Nanobody variants against an XRE family transcriptional regulator

Target, an XRE family transcriptional regulator from Paracoccaceae (possibly one domain of it): MDAEDPDHWFDEAVATFGDRLSAARDAAMHSRASLAEKLGVAPDIYDSWEDDSAMPRANQIQMLSGMLGVSLAWLLTGEGPGIPAPHDAAQAEAELERLTEDLHATQARMEQLEERVRQMMLRLE

Starting nanobody, numbered sequentially along the chain: QVQLQESGGGLVQAGGSLRLSCAVSGIRVSVAPLYWYRQAPGKQRELVAIILSPDNTRYADSAKGRFTISRDNTKNTVYLQMDNLKPEDTAVYYCNALLRRRHYWGQGTQVTVSS

Folding the sequences together gives this model.
């Protein structure tokens, strides 16, 4: 696989938040319905998280991290320690908000770059 | 495109060991969740193991303490070490990657454990 191929950039795939959430749920032996029930959320709201069409709120991500046995950092980014580390609640919440903001900004920047590359490729045709 | 190819299956006596390999192309094994499933004749496919990260792996109850999932990022390969094999472990074993809400499957490798 050649990383310099522009068409490959759009085909290169990395697991999303929804993918990591789905895998963590599989590892905890829950169905989507089972986990949504335990969280007290509507099934379509939970589905939107795994489908990458919405993000849980900060406290819901913390609940998922604890219930599924995964770290907040890993769940949000796919990097960092995979197993939760103890933090005080205020520090953990602040870190989650910062990571969430960074993730959204990065996703937006990537979408902008992909669109700019697509427009340039169309002009070269 | 994501492709997965299992190998390492075969016939083994009860109590023996096998190491399954899953060669992955089209993605880096470090950026996606990876699974091992198995399917015995006449049964539904069942989860055996998941690797979420190097320090976060999970196993079905039937596999705990006997099976170990791991990955080698340099070879872009996922492994399932299976120890103390039992006849009920006889199945086709499938490697699977989850990427952008789609599960990519290998063709499977047959493991047969004789009593």
């Amino acid at each position: 696989m050649d990383a310099e191929d522009p068409d490959h950039w759009f085909d290169e795939a990395v697991a999303t938040f929804g993918d990591r959430l789905s895998a963590a749920r599989d590892a905890a032996m829950h169905s989507r319905a089972s986990l949504a029930e335990k969280l007290g959320v509507a099934p379509d709201i939970y589905d939107s998280w795994e489908d990458d069409s919405a993000m849980p709120r900060a406290n819901q991500i913390q609940m998922l991290s604890g219930m599924l046995g995964v770290s907040l950092a890993w769940l949000l980014t796919g990097e960092g320690p995979g197993i939760p580390a103890p933090h005080d609640a205020a520090q953990a919440e602040a870190e989650l908000e910062r990571l969430t903001e960074d993730l959204h900004a990065t996703q937006a920047r990537m979408e902008q770059l992909e669109e700019r590359v697509r427009q340039m490729m169309l002009r070269l045709e | 495109q994501v492709q997965l190819q299992e190998s390492g299956g075969g016939l083994v006596q009860a109590g023996g060991s096998l190491r399954l390999s899953c060669a992955v192309s089209g993605i880096r094994v470090s950026v996606a969740p990876l699974y091992w499933y198995r399917q015995a004749p006449g049964k539904q496919r069942e989860l055996v193991a998941i690797i979420l990260s190097p320090d976060n792996t999970r196993y079905a109850d039937s596999a705990k303490g006997r099976f170990t999932i791991s990955r080698d990022n340099t070879k872009n390969t996922v492994y399932l070490q299976m120890d103390n094999l039992k006849p009920e472990d006889t199945a086709v074993y499938y490697c699977n990657a989850l990427l952008r809400r789609r599960h990519y499957w290998g063709q499977g490798t047959q493991v047969t454990v004789s009593s």

All structures and binding effects described here are computed predictions, and none has been measured.

1. Is the predicted effect of S53->N, in CDR2, on affinity positive, negative, or null? Result: Strongly negative. Serine only grazes the target's W74 and G82, while asparagine rests against W74. However, the binder's D55 loses its hydrogen bond to the target's G82 backbone, and its N56 comes away from G82 and I83. The larger side chain may fit this spot poorly.

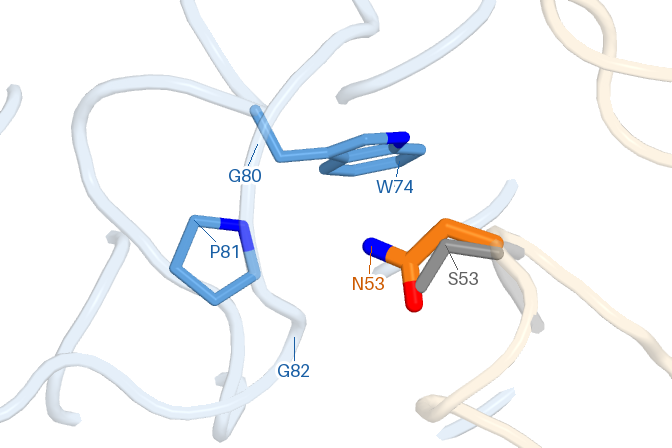
S53->N near target W74 and G82, with the old side chain gray, the new one orange and target residues blue. Only one of the repeated predictions is pictured each time, with dashes for its possible hydrogen bonds; the description keeps to bonds found in a majority of the models.

2. Would P33->V + L52->I leave the binder binding any differently from the current lead, still the starting design? Result: Yes, far more weakly, by prediction. In the lead, P33 of CDR1 lies on the target's helical A23, and L52 of CDR2 covers A23, A24 and W74. The variant has no reliable modelled placement, so its contacts are unknown. Side chains that branch next to the backbone may not suit this surface, but neither swap can be singled out.

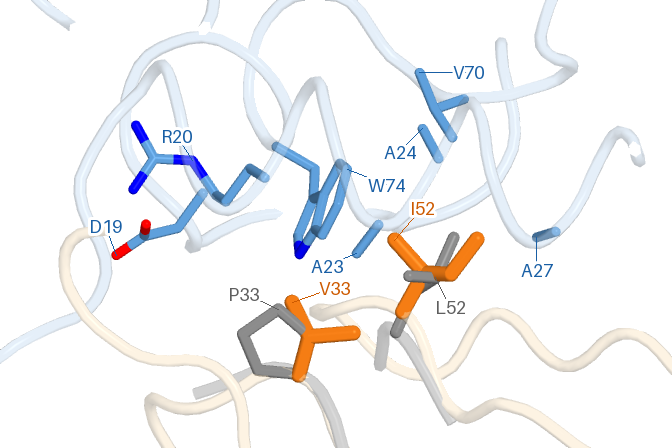
P33->V + L52->I, laid onto the earlier design's pose, near target A23, A24 and W74.

3. Does the V31->G variant, altered in CDR1, outperform the current lead in predicted binding? Result: Yes, it outperforms, and it becomes the lead. Glycine gives up valine's packing against the target's V14 but keeps the backbone-to-backbone hydrogen bond with A15. The contacts alone do not explain the gain. Possibly glycine lets CDR1 settle against this target loop with less strain.

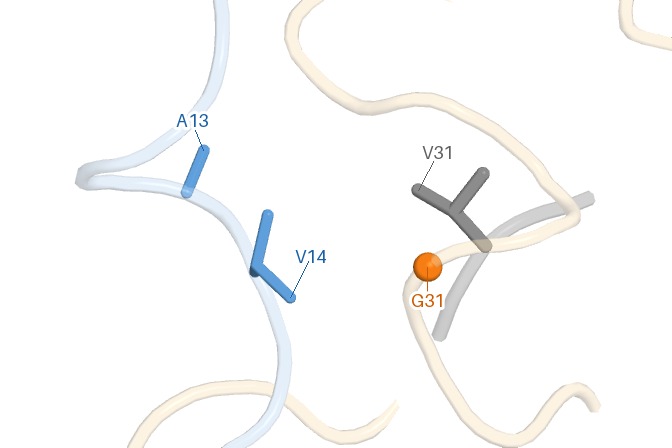
V31->G beside target A13 and V14.

4. Would you expect S53->N to help the binder engage the target now that G31 is in place? Result: No, it should hinder engagement. Asparagine again turns a glancing touch on the target's W74 and G82 into packing on W74. This time no neighboring contacts are lost, so their loss cannot be the whole explanation for asparagine's poor showing.

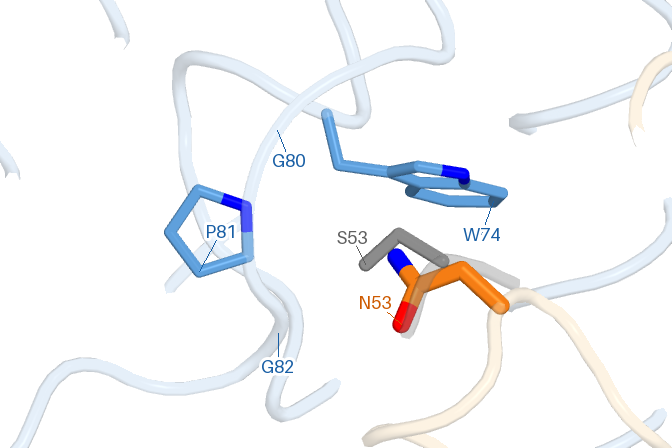
S53->N on the G31 design, near target W74 and G82.

5. Is S53->N + R101->K likely to make the binder stickier toward the target? Result: No, likely less sticky. N53 meets the target's W74 as before. In CDR3, K101 keeps the backbone hydrogen bond to the target's D19 and the packing on D51, but lacks arginine's hydrogen bond to the D51 backbone. Since S53->N is unfavorable by itself, the decline need not come from lysine.

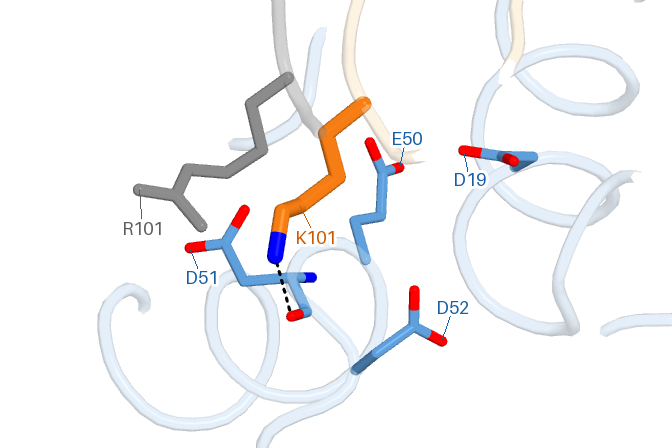
The R101->K swap of this pair, among target D19, D51 and D52.

6. Is the computed effect of R101->K alone on affinity positive, negative, or null? Result: Essentially null, so R101 stays. Lysine holds on to the target's D19 and D51, loses the hydrogen bond to the D51 backbone, and forms a salt bridge with D52. Either positive side chain seems to suit this acidic patch, which points to N53 as the liability in the previous pair.

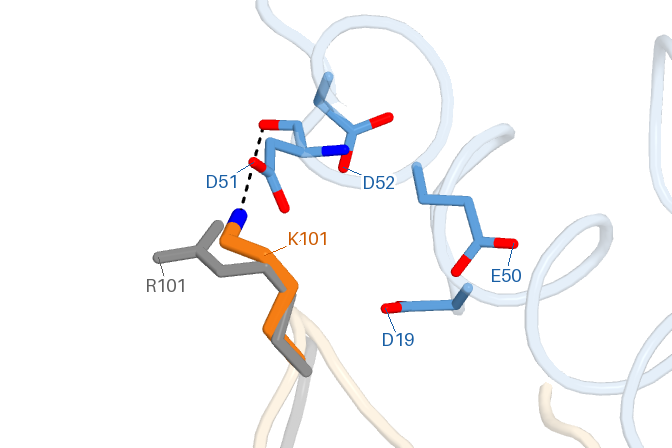
R101->K alone, among target D19, D51 and D52.

7. Would N56->L, in CDR2, leave the binder binding any differently from the current lead? Result: No, essentially no differently in the model, and N56 stays. Asparagine hydrogen-bonds to the target's G69 backbone and touches G82, whereas leucine nestles against V70, G82 and I83. The binder's D55 gains contacts with I83 and its R28 pairs with the target's E12, while its R58 loses a hydrogen bond to the target's L68 backbone. Gains and losses appear to cancel.

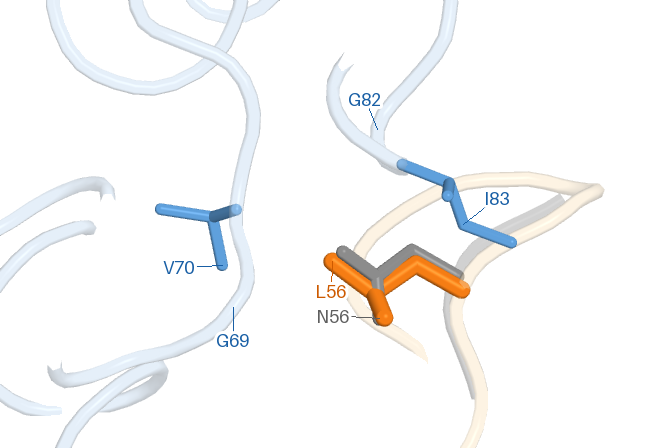
N56->L near target G69, V70, G82 and I83.

8. Does the G31->P + R100->G variant outperform the current lead in predicted binding? Result: No, it underperforms by a wide margin. Proline has no amide hydrogen to donate, and position 31 loses its backbone bond to the target's A15, merely brushing G78. In CDR3, G100 keeps the backbone bond to the target's D19, and L99 gains contact with A15. A stiffer CDR1 and a floppier CDR3 could both contribute.

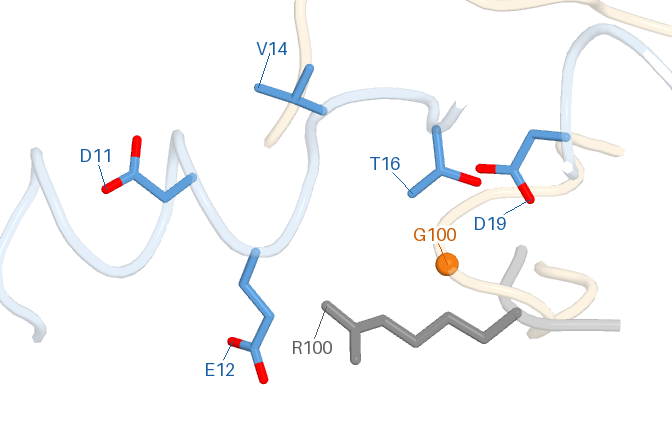
The R100->G swap of this pair, near target V14, T16 and D19.

9. Would you expect P33->L + R58->N to help the binder engage the target? Result: Yes, it should help, and both swaps join the lead. Proline touches only the target's A23, while leucine extends along the helix to D19 as well. In CDR2, N58 stays on the target's A27 but gives up arginine's hydrogen bonds to the L68 and G69 backbone. The binder's L52 now reaches A27, and its S53 sits against W74. Fuller coverage of the alanine-rich helix plausibly outweighs the lost bonds, though the credit belongs to the pair.

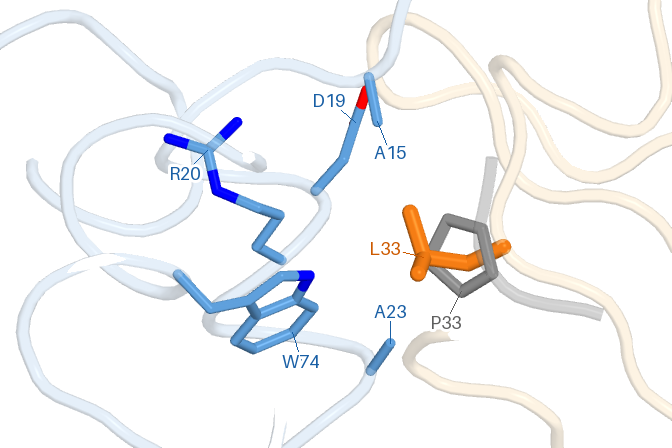
The P33->L swap of this pair, near target D19, A23 and W74.

10. Is R101->Y + Y104->L, both in CDR3, likely to make the binder stickier? Result: No, likely much less sticky. Tyrosine at 101 keeps the contacts with the target's D19 and D51 but cannot form the salt bridge to D52. Position 104 makes no lasting target contact with either residue. The binder's I27 and L33 gain some packing, while S53 leaves the target's W74. Losing the charge is a plausible cause, but L104 might also disturb the loop.

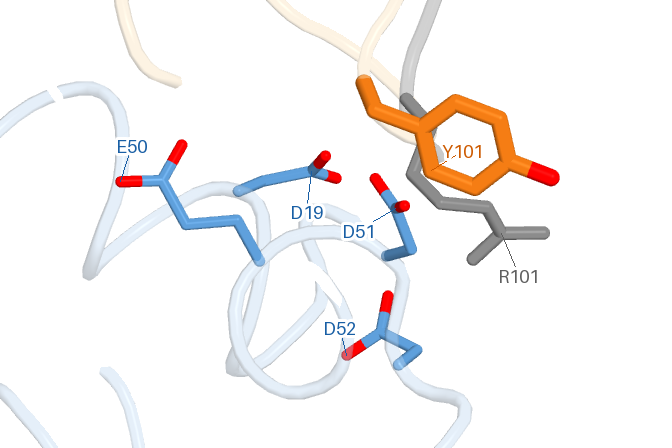
The R101->Y swap of this pair, among target D19, D51 and D52.

11. Is the predicted effect of Y35->A + R100->V on affinity positive, negative, or null? Result: Negative. Y35 of CDR1 lies against the target's A23 and D26 and hydrogen-bonds to D26, while alanine is too short to reach either. V100 keeps the backbone bond to the target's D19 but loses arginine's packing on W9. The binder's L52 also slips off A27. Both swaps remove contacts, so either could be costly.

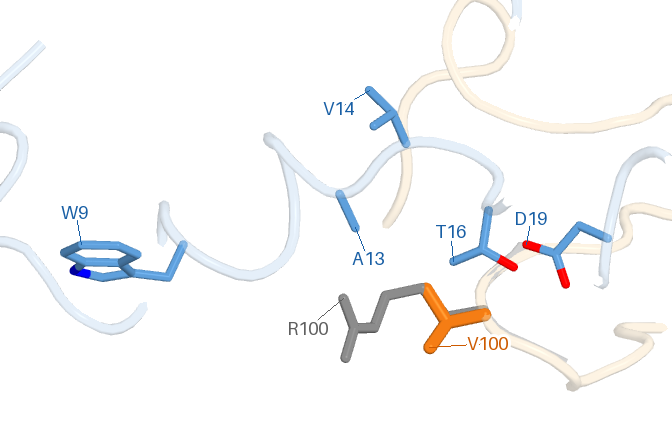
The R100->V swap of this pair, near target W9 and D19.

12. Would D55->E, in CDR2, leave the binder binding any differently from the current lead? Result: No, essentially no differently, by prediction, and D55 stays. Aspartate touches the target's P81 and hydrogen-bonds to the G82 backbone, while the longer glutamate makes no persistent contact. The binder's R28 and R100 pick up the target's F10 and A13, respectively. These gains may compensate, or aspartate's contacts may be worth little.

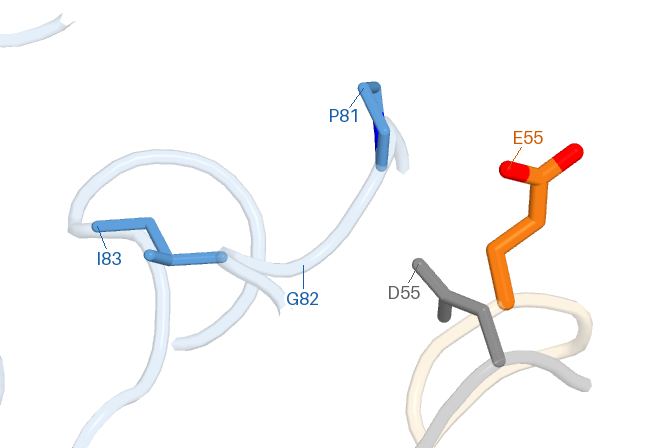
D55->E beside target P81, G82 and I83.

13. Does the G31->P variant, with no other swap, outperform the current lead in predicted binding? Result: No, it underperforms. Proline packs against the target's V14, and the binder's L33 gains A15, but the backbone hydrogen bond from position 31 to A15 is gone. As with the original valine, touching V14 brings no net advantage. Proline probably also pays for the missing bond.

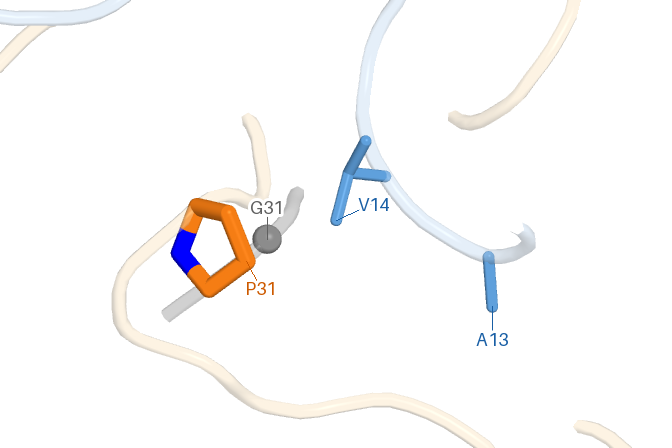
G31->P beside target A13 and V14.

14. Would you expect N58->Y to help the binder engage the target? Result: No, modelled engagement seems unaffected, and N58 stays. The ring keeps the contact with the target's A27 and adds M29. The binder's I50 shifts from A23 to D26, its L52 loses A27, and its L99 gains A15. The extra bulk seems to rearrange the packing without improving it.

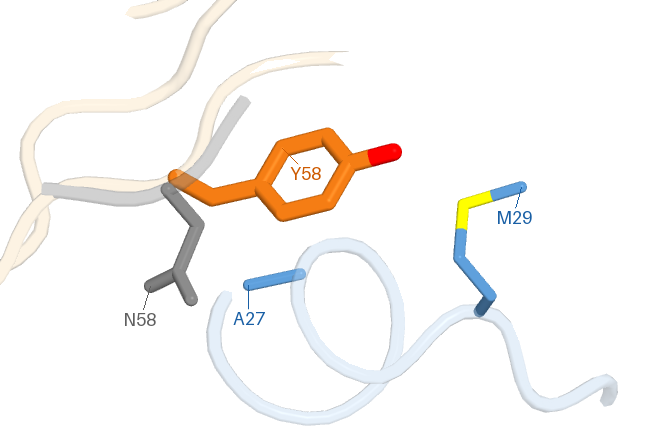
N58->Y near target A27 and M29.

15. Is D55->M likely to make the binder stickier? Result: No, likely unchanged, and the lead is kept. Methionine loses both the packing on the target's P81 and the hydrogen bond to G82, with nothing gained elsewhere. Together with the glutamate variant, this suggests that neither the charge nor the contacts of D55 contribute much.

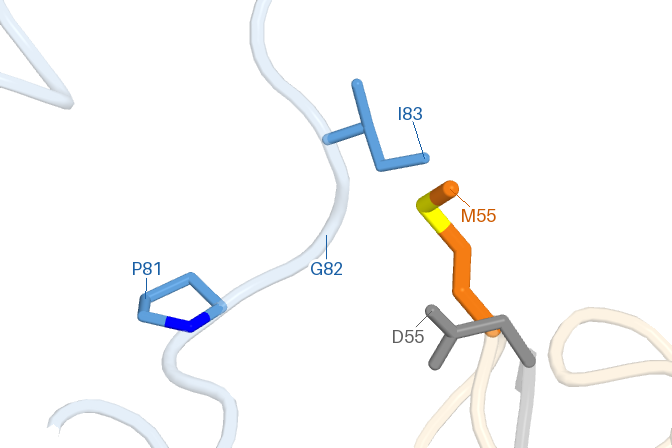
D55->M beside target P81, G82 and I83.

16. Is the computed effect of G31->T + S53->G on affinity positive, negative, or null? Result: Negative. Threonine keeps the backbone bond to the target's A15, packs on V14 and adds a hydrogen bond to the A13 backbone, while the binder's L99 gains A15. G53, however, hardly reaches the target's W74, and the binder's L52, D55 and N56 lose contacts with A27, G82 and I83, respectively. A loosened CDR2 or a crowded position 31 could be responsible, and the pair does not separate them.

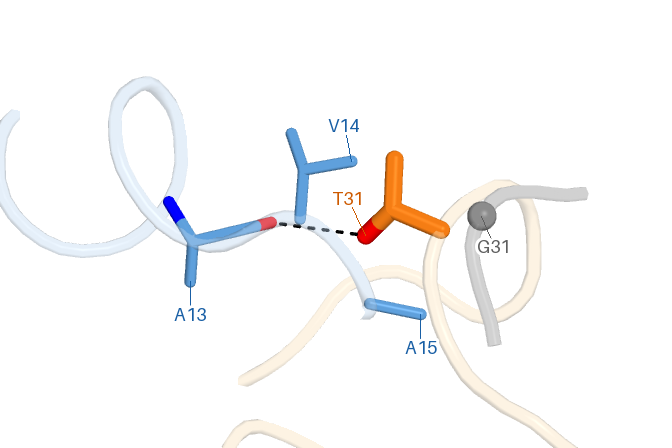
The G31->T swap of this pair, beside target A13, V14 and A15.

The best design overall carries V31->G + P33->L + R58->N. It is predicted to bind far better than the starting nanobody, and its interface is modelled with confidence.

Final sequence: QVQLQESGGGLVQAGGSLRLSCAVSGIRVSGALLYWYRQAPGKQRELVAIILSPDNTNYADSAKGRFTISRDNTKNTVYLQMDNLKPEDTAVYYCNALLRRRHYWGQGTQVTVSS

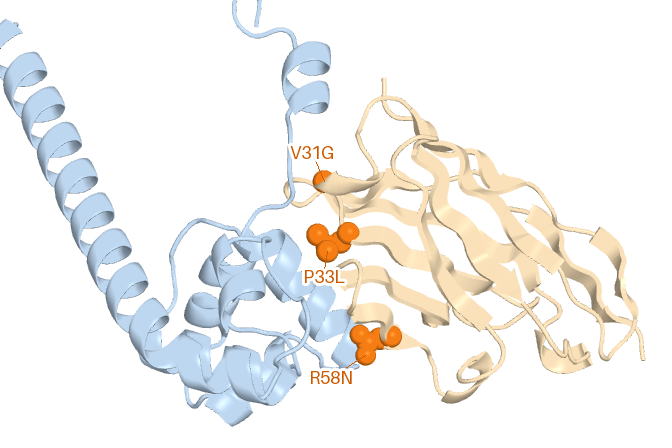
The whole final complex, with the target pale blue, the binder pale orange and the side chains that differ from the start as orange spheres.

The predictions favor a binder that covers the target's helix from D19 to A27, and nearby W74, with mostly nonpolar side chains. Binder L33, I50 and L52 supply this cover, and Y35 adds a hydrogen bond to the target's D26. Position 31 does best as glycine, bonded through its backbone to the target's A15, and position 53 as a small serine against W74. In CDR3, L98 and L99 lie on the target's D19 and its A13–V14 loop, R100 rests on W9, and the backbones of 100 and 101 bond to D19. Position 101 appears to want a positive charge, arginine or lysine, facing the target's D51 and D52. Binder positions 55, 56 and 58 tolerate the single swaps tried, but gain nothing from them.

The predictions argue against asparagine at 53 and against proline or valine at 31. With less certainty, because these swaps come only in pairs, they also disfavor shortening Y35 or R100, removing the charge at 101, and combining V33 with I52 or T31 with G53.